# Mutations in a nanobody against a CDC48 N-terminal subdomain protein

The target was a CDC48 N-terminal subdomain domain-containing protein from Mesangiospermae.

Target sequence: MANQAESFDSKGTKHDFNTVILERKKAPNRLIVDEAINGDNSVVTLHPETMEKLQLFRGDTILIKGKKRKDTIYIALADDTCDEAKIRMNKVVRSNLRVRLGDVVSVH

Starting nanobody, numbered sequentially along the chain: QVQLQESGGGLVQPGGSLRLSCAASGFTVRYATTGWFRQAPGKEREFVAASIALIGITNYADSVKGRFTISTDNAKNTVYLQMNSLNSGDTAVYYCAATFVFIRKRDDESKYDYWGQGTQVTVSS

Modelled complex:
Amino acid sequence: MANQAESFDSKGTKHDFNTVILERKKAPNRLIVDEAINGDNSVVTLHPETMEKLQLFRGDTILIKGKKRKDTIYIALADDTCDEAKIRMNKVVRSNLRVRLGDVVSVH
Amino acid sequence: QVQLQESGGGLVQPGGSLRLSCAASGFTVRYATTGWFRQAPGKEREFVAASIALIGITNYADSVKGRFTISTDNAKNTVYLQMNSLNSGDTAVYYCAATFVFIRKRDDESKYDYWGQGTQVTVSS
């Protein structure tokens, strides 16, 4: 390991990790894409605590903004199997939004 | 106003079949976790079957697997329990239950927020 110029907290690693954390803290409506269990093409699911933080009720219609200026409307449902920082969507929804597992989307 | 109304219970001979219905109002069964529980006289209420209709998940108690089928009719907003090959051990009051979260422990009655009043199923020769 020849590049200890940054005293281990290497700015490269810090840059990527801090960028993700900062986006998360400043915009709680930004969620990491996770796999849907066997989902419907018109539905996304969120943890009940995330629904509460975003002031969403089950069955609300929400706008999700993905990559390449793609956005689409989906039904949000509460899902106790979903992590709080994540949003579950099936492959069709991910394709429509031009995102992959692990990408970040914003909910409006 | 959420309501669940069971129907279809009755007297049936051993080996017979019966279909229970649970008509729901005040919510859409497709977007809920729904389940069937039963309670025999003098016994604790026990899990029978559950489903999350939107994503096609079903669960059954071991004692009813292969004999009972849970299903939904979205147009009628109704949950069904088809019971085949009935035996005396199936005699009980059957309850329909629901909650608006897709839950992991679908056999845990404490996870269900809404309950019907029950319908009696009696299996006797």
């Amino acid at each position: 390991m020849a590049n200890q110029a940054e005293s281990f907290d290497s700015k490269g690693t810090k840059h990527d990790f801090n960028t993700v954390i900062l986006e998360r803290k400043k915009a709680p409506n930004r969620l990491i894409v996770d796999e849907a269990i066997n989902g419907d093409n018109s539905v996304v699911t969120l943890h009940p605590e995330t629904m509460e933080k975003l002031q969403l009720f089950r069955g609300d219609t929400i706008l999700i903004k993905g990559k390449k200026r793609k956005d689409t409307i989906y039904i949000a449902l509460a899902d106790d199997t979903c992590d709080e920082a994540k949003i579950r969507m099936n492959k069709v929804v991910r394709s429509n939004l031009r995102v992959r597992l692990g990408d970040v989307v914003s909910v409006h | 106003q959420v309501q669940l109304q069971e129907s279809g219970g009755g007297l049936v001979q051993p080996g017979g079949s019966l279909r229970l219905s649970c008509a729901a109002s005040g919510f859409t069964v497709r977007y809920a976790t729904t389940g069937w529980f039963r309670q025999a006289p003098g016994k604790e209420r026990e899990f029978v079957a559950a489903s999350i209709a939107l994503i096609g998940i079903t669960n059954y108690a071991d004692s009813v697997k292969g004999r009972f089928t849970i299903s939904t009719d979205n147009a009628k907003n109704t949950v069904y329990l088809q019971m085949n090959s009935l035996n005396s051990g199936d005699t009980a009051v059957y309850y329909c239950a629901a909650t608006f979260v897709f839950i992991r422990k679908r056999d845990d009655e404490s996870k269900y927020d809404y309950w019907g009043q029950g319908t009696q199923v009696t299996v006797s020769s």

All structures and outcomes here were predicted by computer, and none was measured in a laboratory.

## F100M and F102M

In the binder's CDR3 loop, Phe100 lay against target Arg58, while Phe102 touched Leu77 and made backbone hydrogen bonds with Ala78 and Asp80. Changing both to methionine was computed to be favorable, and the pair was kept.

Those contacts survived, Met102 also reached target Thr45 and Asp79, and binder Ile103 and Arg104 engaged target Asp80. Flexible side chains may have let the loop settle closer, though neither mutation was tested alone.

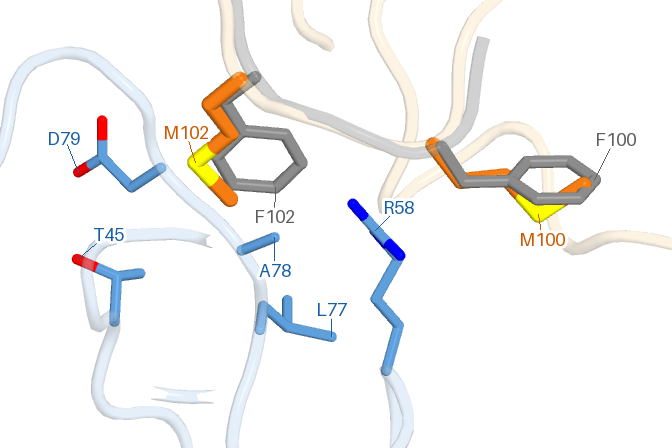
F100M and F102M with target Thr45, Arg58, Leu77 and Asp79, showing old side chains in gray, new ones in orange and target residues in blue. In every panel, a dashed line is a polar contact in that particular model; only those that persist from model to model count as bonds in the text.

## Y31I and I103N

This mutant replaced CDR1's Tyr31, which touched target Leu77, and CDR3's Ile103, which touched target Asp80. The modelled interaction got weaker, so neither change stayed.

Ile31 met target Arg58, and Asn103 hydrogen-bonded to target Asn38 and Asp79. However, binder Met102 and Arg104 lost their backbone bonds to Asp80, which probably outweighed the gains.

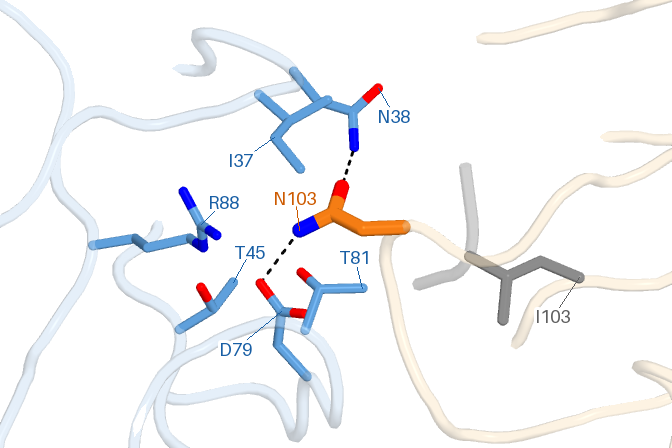
I103N near target Ile37, Asn38 and Asp79.

## L54R

Leu54 in CDR2, which rested against target Asp40, became arginine. This was expected to hurt badly and was dropped.

No reliable binding arrangement emerged. Although arginine could in principle pair with aspartate, its long, charged side chain may have fitted poorly beside the target's hydrophobic Val43.

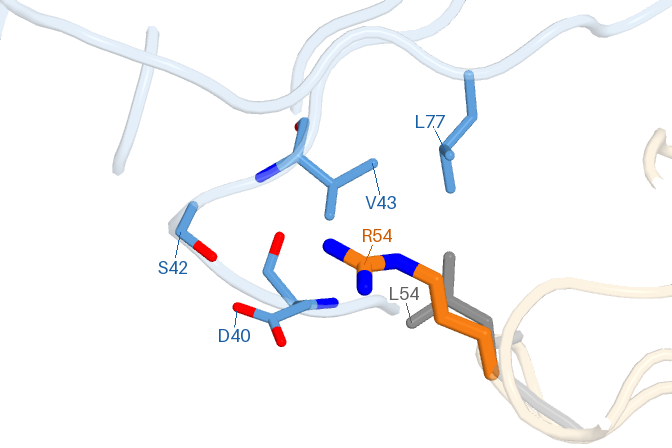
L54R with target Asp40, Val43 and Leu77.

## R30H and R104Y

Binder Arg30 formed a salt bridge with target Asp40, while binder Arg104 touched Thr81 and bonded through its backbone to Asp80. Substituting histidine and tyrosine, respectively, was computed to be highly unfavorable, and both arginines stayed.

The mutant could not be placed with confidence. Removing two positive charges facing an acidic surface was a plausible cause.

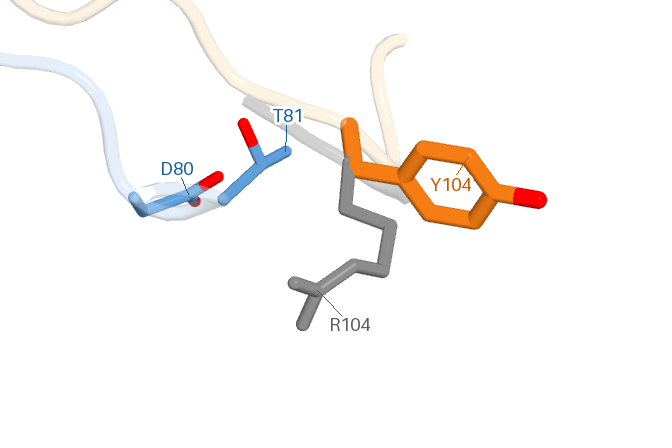
R104Y beside target Asp80 and Thr81.

## L54V and R104Y

Valine replaced binder Leu54, next to target Asp40, and tyrosine replaced Arg104, next to target Asp80 and Thr81. The modelled interaction became much weaker, and the pair was discarded.

The binder's position was uncertain even with Arg30 present. Shorter reach at 54, lost charge at 104, or both could have been responsible.

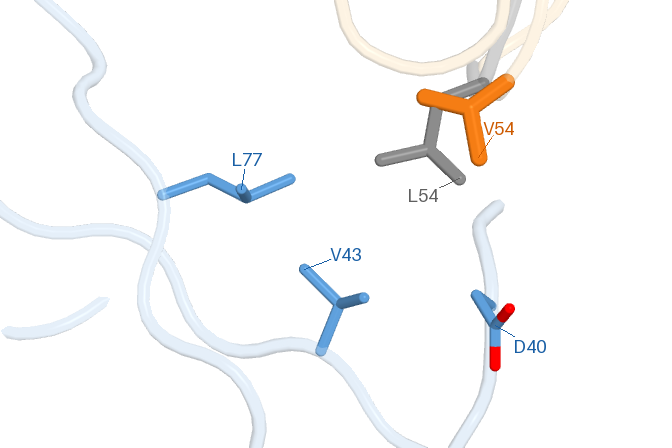
L54V near target Asp40, Val43 and Leu77.

## Y31L and R104S

Binder Tyr31, against target Leu77, became leucine, while Arg104, against target Asp80 and Thr81, became serine. Together they were expected to hurt greatly and were not kept.

There was no dependable complex to inspect. Losing an aromatic ring and a long, charged side chain may have loosened two loops at once.

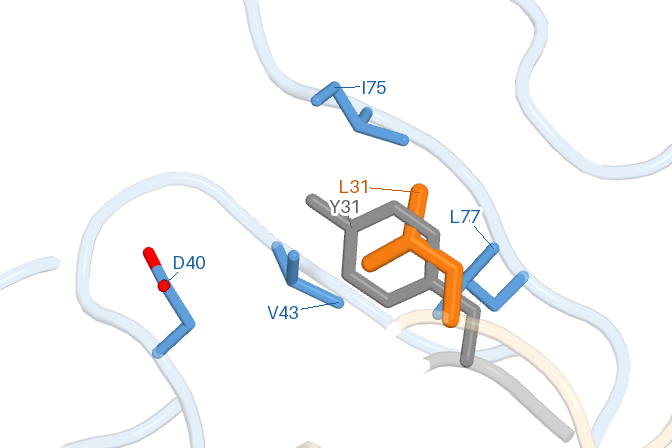
Y31L among target Asp40, Val43, Ile75 and Leu77.

## I55M

CDR2's Ile55, which sat against target Ile37 and Asn38, was changed to methionine. The modelled interaction got stronger, making this the best design so far.

Met55 only grazed target Ile37, Asn38, Asp79 and Arg88, so the contacts did not clearly explain the gain.

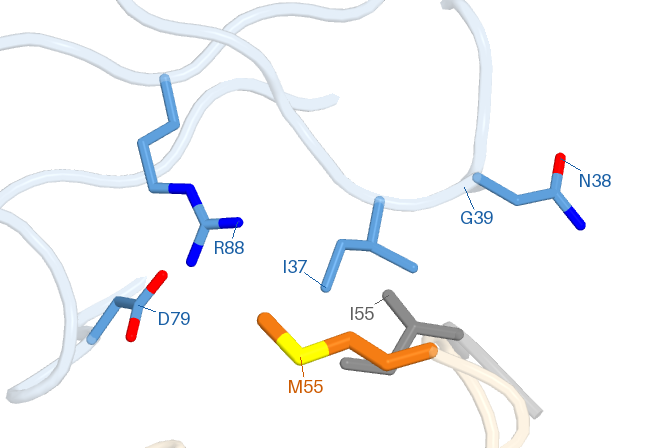
I55M with target Ile37, Asn38, Asp79 and Arg88.

## M55Y and M100V

Tyrosine replaced binder Met55, with its light contacts to target Ile37, Asn38, Asp79 and Arg88, and valine replaced Met100, against target Arg58. The combination was expected to help and was carried forward.

Tyr55 lay against target Ala36, Asp79 and Arg88 and hydrogen-bonded to Thr45 and Asp79. Val100 still touched Arg58, and binder Arg104 exchanged its backbone bond to target Asp80 for a salt bridge with Asp83. A ring tipped with a hydroxyl seemed well suited to the polar patch around position 55, but valine may have shared the credit.

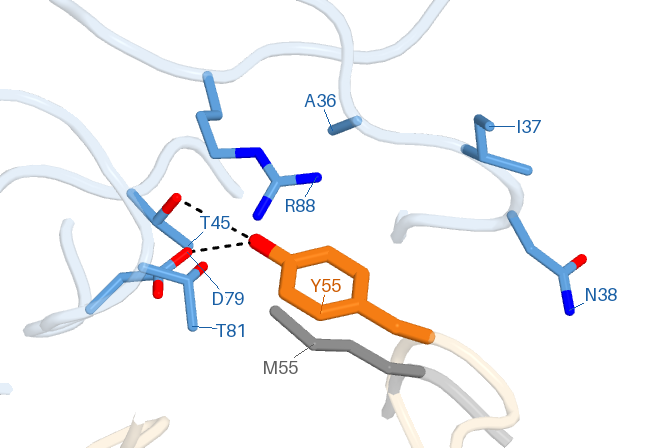
M55Y among target Ala36, Thr45, Asp79 and Arg88.

## A53S and R104S

Serine replaced both binder Ala53, which had no lasting target contact, and Arg104, which bonded to the backbone of target Asp80 and Thr81 and paired with Asp83. The result was computed to be unfavorable and was set aside.

Ser53 likewise made no lasting contact, and Ser104 bonded only to Asp80. The lost reach to Thr81 and Asp83 was the likelier cause.

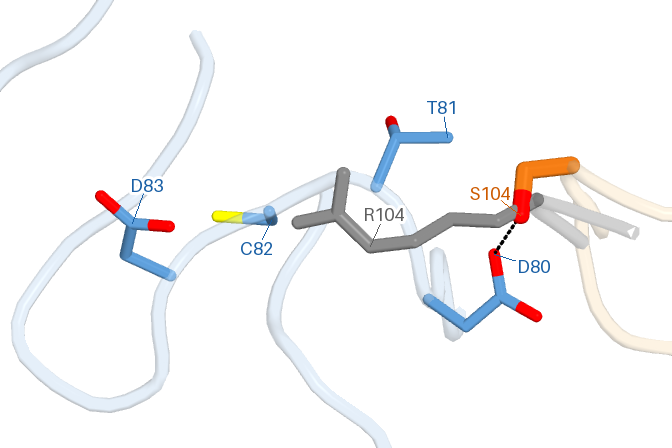
R104S beside target Asp80, Thr81 and Asp83.

## R30Y and V101T

Binder Arg30, the salt-bridge partner of target Asp40, became tyrosine, and Val101, against target Ala78 and Asp79, became threonine. This weakened the modelled interaction, and neither was retained.

Tyr30 merely brushed target Asn38 and Asp40, Thr101 kept only Ala78, and binder Arg104 lost its pairing with target Asp83. The disappearance of both salt bridges probably mattered.

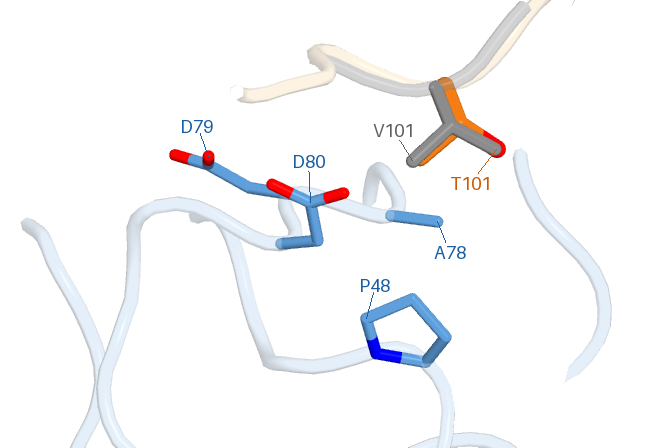
V101T near target Pro48, Ala78 and Asp79.

## L54V and R104T

Binder Leu54 touched target Gly39 and Asp40, while Arg104 held target Asp80, Thr81 and Asp83. Shortening them to valine and threonine was computed to be strongly unfavorable, and the mutant was dropped.

Val54 made only glancing contacts, and Thr104 bonded to Asp80 alone. Neither side chain seemed long enough to do its predecessor's job, and new contacts elsewhere did not compensate.

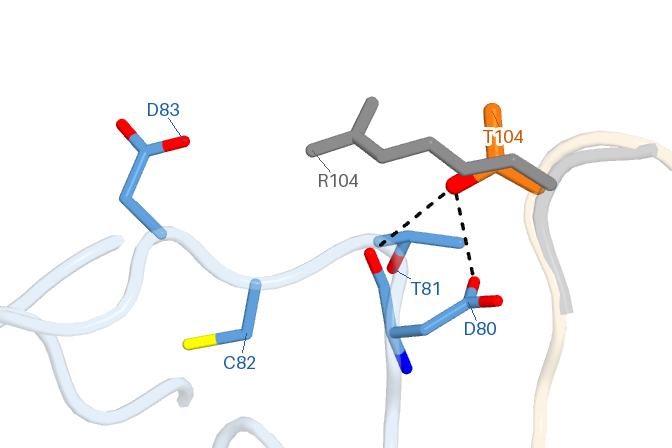
R104T with target Asp80, Thr81 and Asp83.

## R104S

Here the only change was serine for binder Arg104, the partner of target Asp80, Thr81 and Asp83. It was expected to hurt, so arginine remained.

Ser104 hydrogen-bonded to Asp80 but missed the other two, and binder Tyr55 lost its contacts with target Thr45 and Arg88. This isolated the value of Arg104, which probably lay in its combination of length and positive charge.

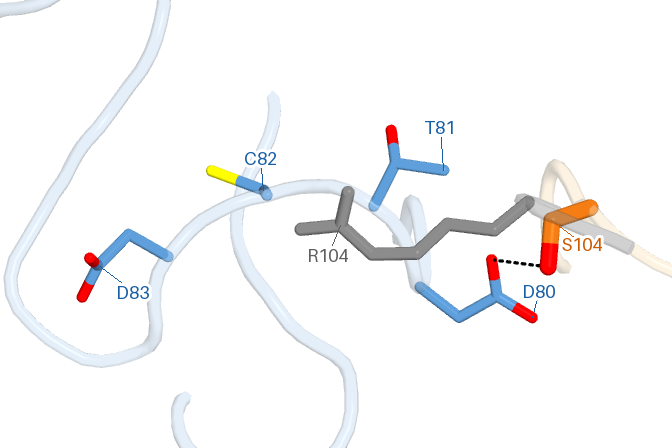
R104S next to target Asp80, Thr81, Cys82 and Asp83.

## M102V and R104W

Binder Met102 touched target Leu77 and Asp79 and paired its backbone with Ala78 and Asp80. It became valine, while Arg104, along target Asp80, Thr81 and Asp83, became tryptophan. The modelled interaction got far weaker, and both were rejected.

No trustworthy placement was found. Branching at 102 may have disturbed the backbone pairing, and tryptophan could not supply a salt bridge.

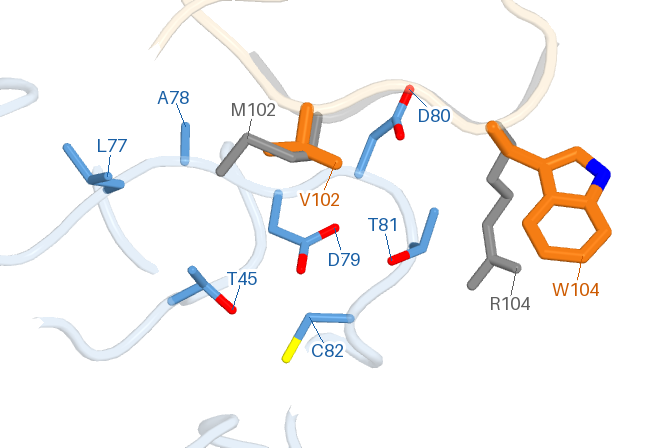
M102V and R104W with target Leu77, Ala78, Asp79, Asp80 and Thr81.

## Y31R and R106S

By now binder Tyr31 hydrogen-bonded to target Asp40 and lay against Val43 and Leu77, whereas binder Arg106 only skimmed target Thr81. Changing them to arginine and serine, respectively, was expected to hurt severely, and neither was adopted.

The prediction did not settle on a convincing complex. A charge on the hydrophobic Val43 and Leu77 patch was a likely problem, although R106S could have contributed.

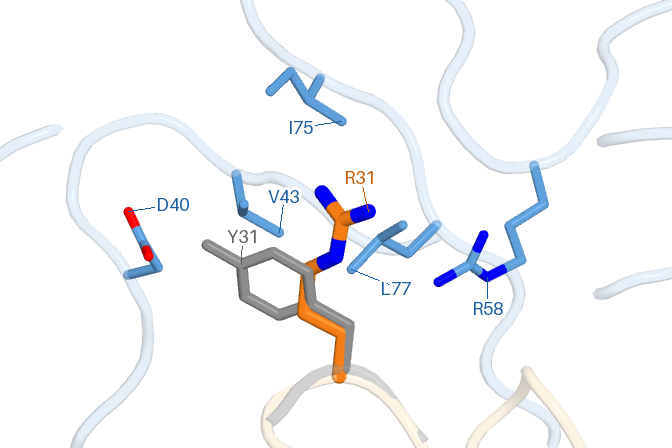
Y31R near target Asp40, Val43 and Leu77.

## Y31W

Tryptophan took the place of binder Tyr31, against target Asp40, Val43 and Leu77. The modelled interaction was essentially unchanged, and tyrosine stayed.

Trp31 lost Asp40 but covered target Val43, Ile75 and Leu77. Broader hydrophobic contact apparently offset the missing hydrogen bond.

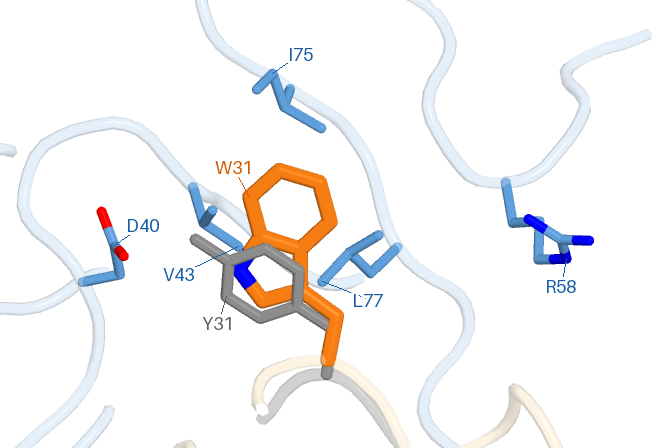
Y31W among target Asp40, Val43, Ile75 and Leu77.

## Y31K and Y55T

Lysine replaced binder Tyr31, against target Asp40, Val43 and Leu77, and threonine replaced Tyr55, which hydrogen-bonded to target Thr45 and Asp79. The pair was computed to be very unfavorable and was discarded.

The binder sat differently, with Lys31 forming a salt bridge to target Glu49 and touching Glu52, and Thr55 making no stable contact. The two rings had probably helped hold the earlier orientation.

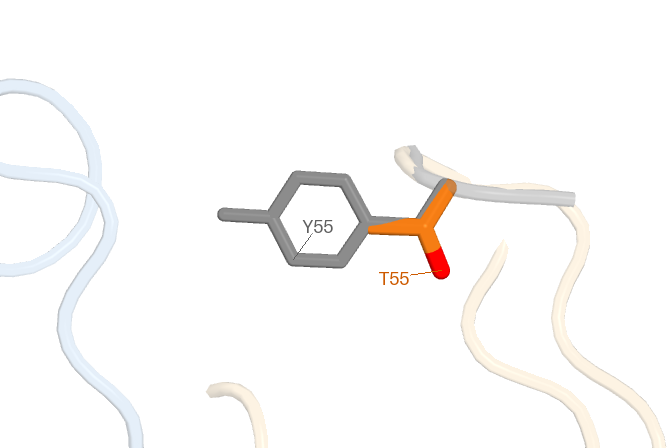
Close-up of the binder's Y55T mutation.

## E109P

CDR3's Glu109, which had no consistent contact with the target, became proline. This was computed to be about neutral and was not carried forward.

Pro109 did not engage the target either, suggesting that this part of the loop tolerated a stiffer, uncharged residue.

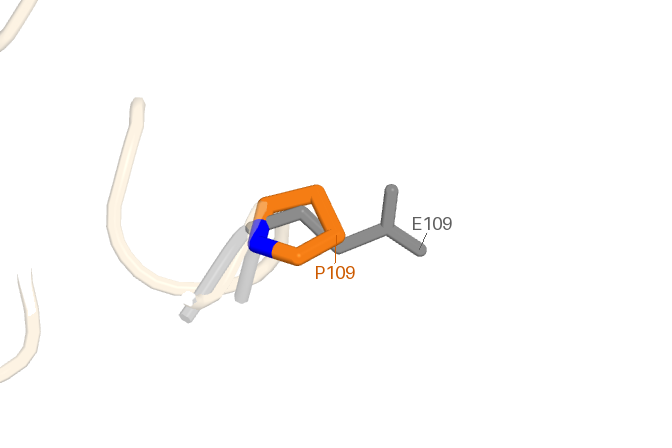
E109P, with no target residue near enough to be drawn.

## V100W

Binder Val100, against target Arg58, was enlarged to tryptophan. The mutation was expected to hurt, and valine was retained.

Trp100 still touched Arg58, but binder Arg104 lost its hydrogen bond to target Thr81 and its salt bridge with Asp83, gaining a backbone bond to Asp80. The bulky ring may have shifted the rest of CDR3.

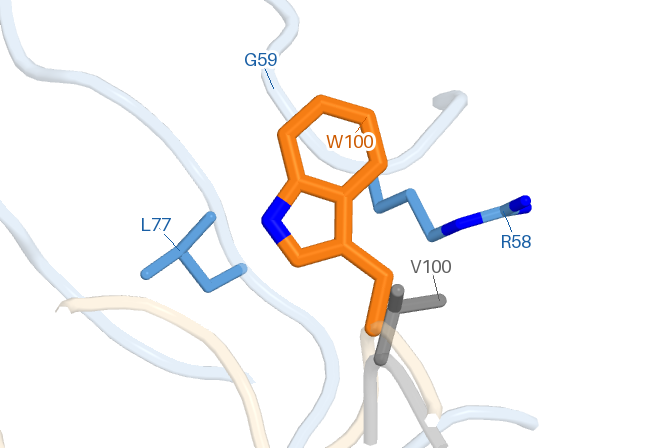
V100W beside target Arg58, Gly59 and Leu77.

## Y31H and V101T

Binder Tyr31, against target Asp40, Val43 and Leu77, became histidine, and Val101, against target Ala78 and Asp79, became threonine. The modelled interaction held roughly steady, leaving the best design so far in place.

His31 kept only Leu77, and binder Arg104 lost its salt bridge, but Thr101 gained a hydrogen bond to target Arg58. That bond may have balanced the losses, though the contacts did not fully explain the result.

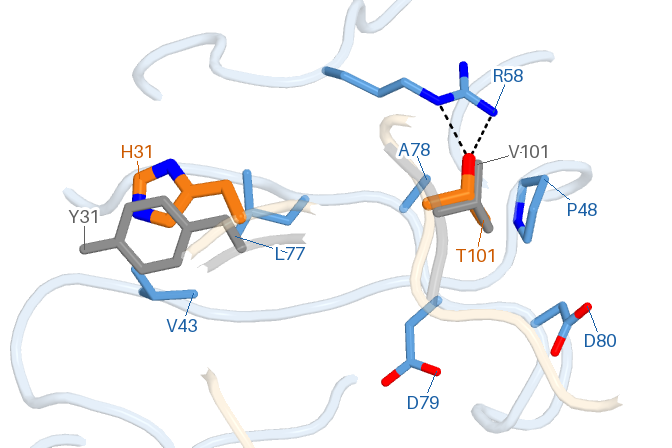
Y31H and V101T with target Val43, Arg58, Leu77 and Ala78.

## The final design and what the predictions favored

The best design overall carried I55Y, F100V and F102M. Its modelled interaction was far stronger than that of the starting nanobody, although confidence in the predicted interface was moderate.

Final sequence: QVQLQESGGGLVQPGGSLRLSCAASGFTVRYATTGWFRQAPGKEREFVAASIALYGITNYADSVKGRFTISTDNAKNTVYLQMNSLNSGDTAVYYCAATVVMIRKRDDESKYDYWGQGTQVTVSS

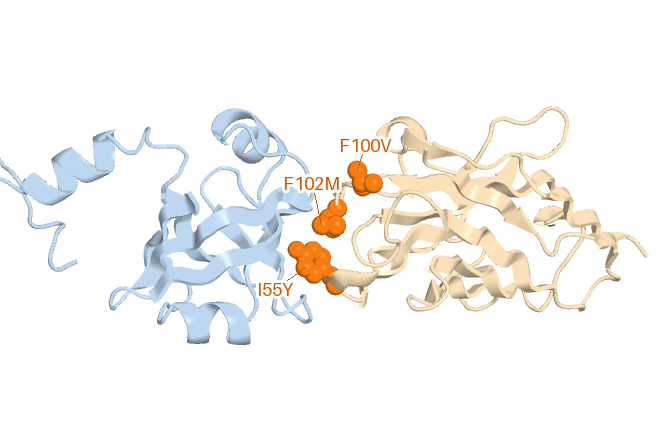
The whole final complex, with the target in pale blue, the binder in pale orange and side chains that differ from the start as orange spheres.

The predictions favored a CDR3 running along target Leu77 to Asp83, with the backbone of binder Met102 bonded to target Ala78 and Asp80. Flexible methionine at 102 and compact valines at 100 and 101 suited that arrangement, although the evidence for choosing them came mostly from paired mutations. Tryptophan at 100 was unfavorable on its own.

They also favored binder arginines at 30 and 104, facing target Asp40 and Asp83. The case for Arg104 was firmer, since every mutant lacking it fared worse, including the single change to serine.

Elsewhere on the binder, the predictions preferred an aromatic ring at 31 over target Val43 and Leu77, leucine at 54 beside target Gly39 and Asp40, and tyrosine at 55 reaching target Thr45 and Asp79. They argued against shortening 54 or 104, and against adding positive charge simply because the site was acidic: every mutant with arginine or lysine at 31 or 54 was computed to be highly unfavorable.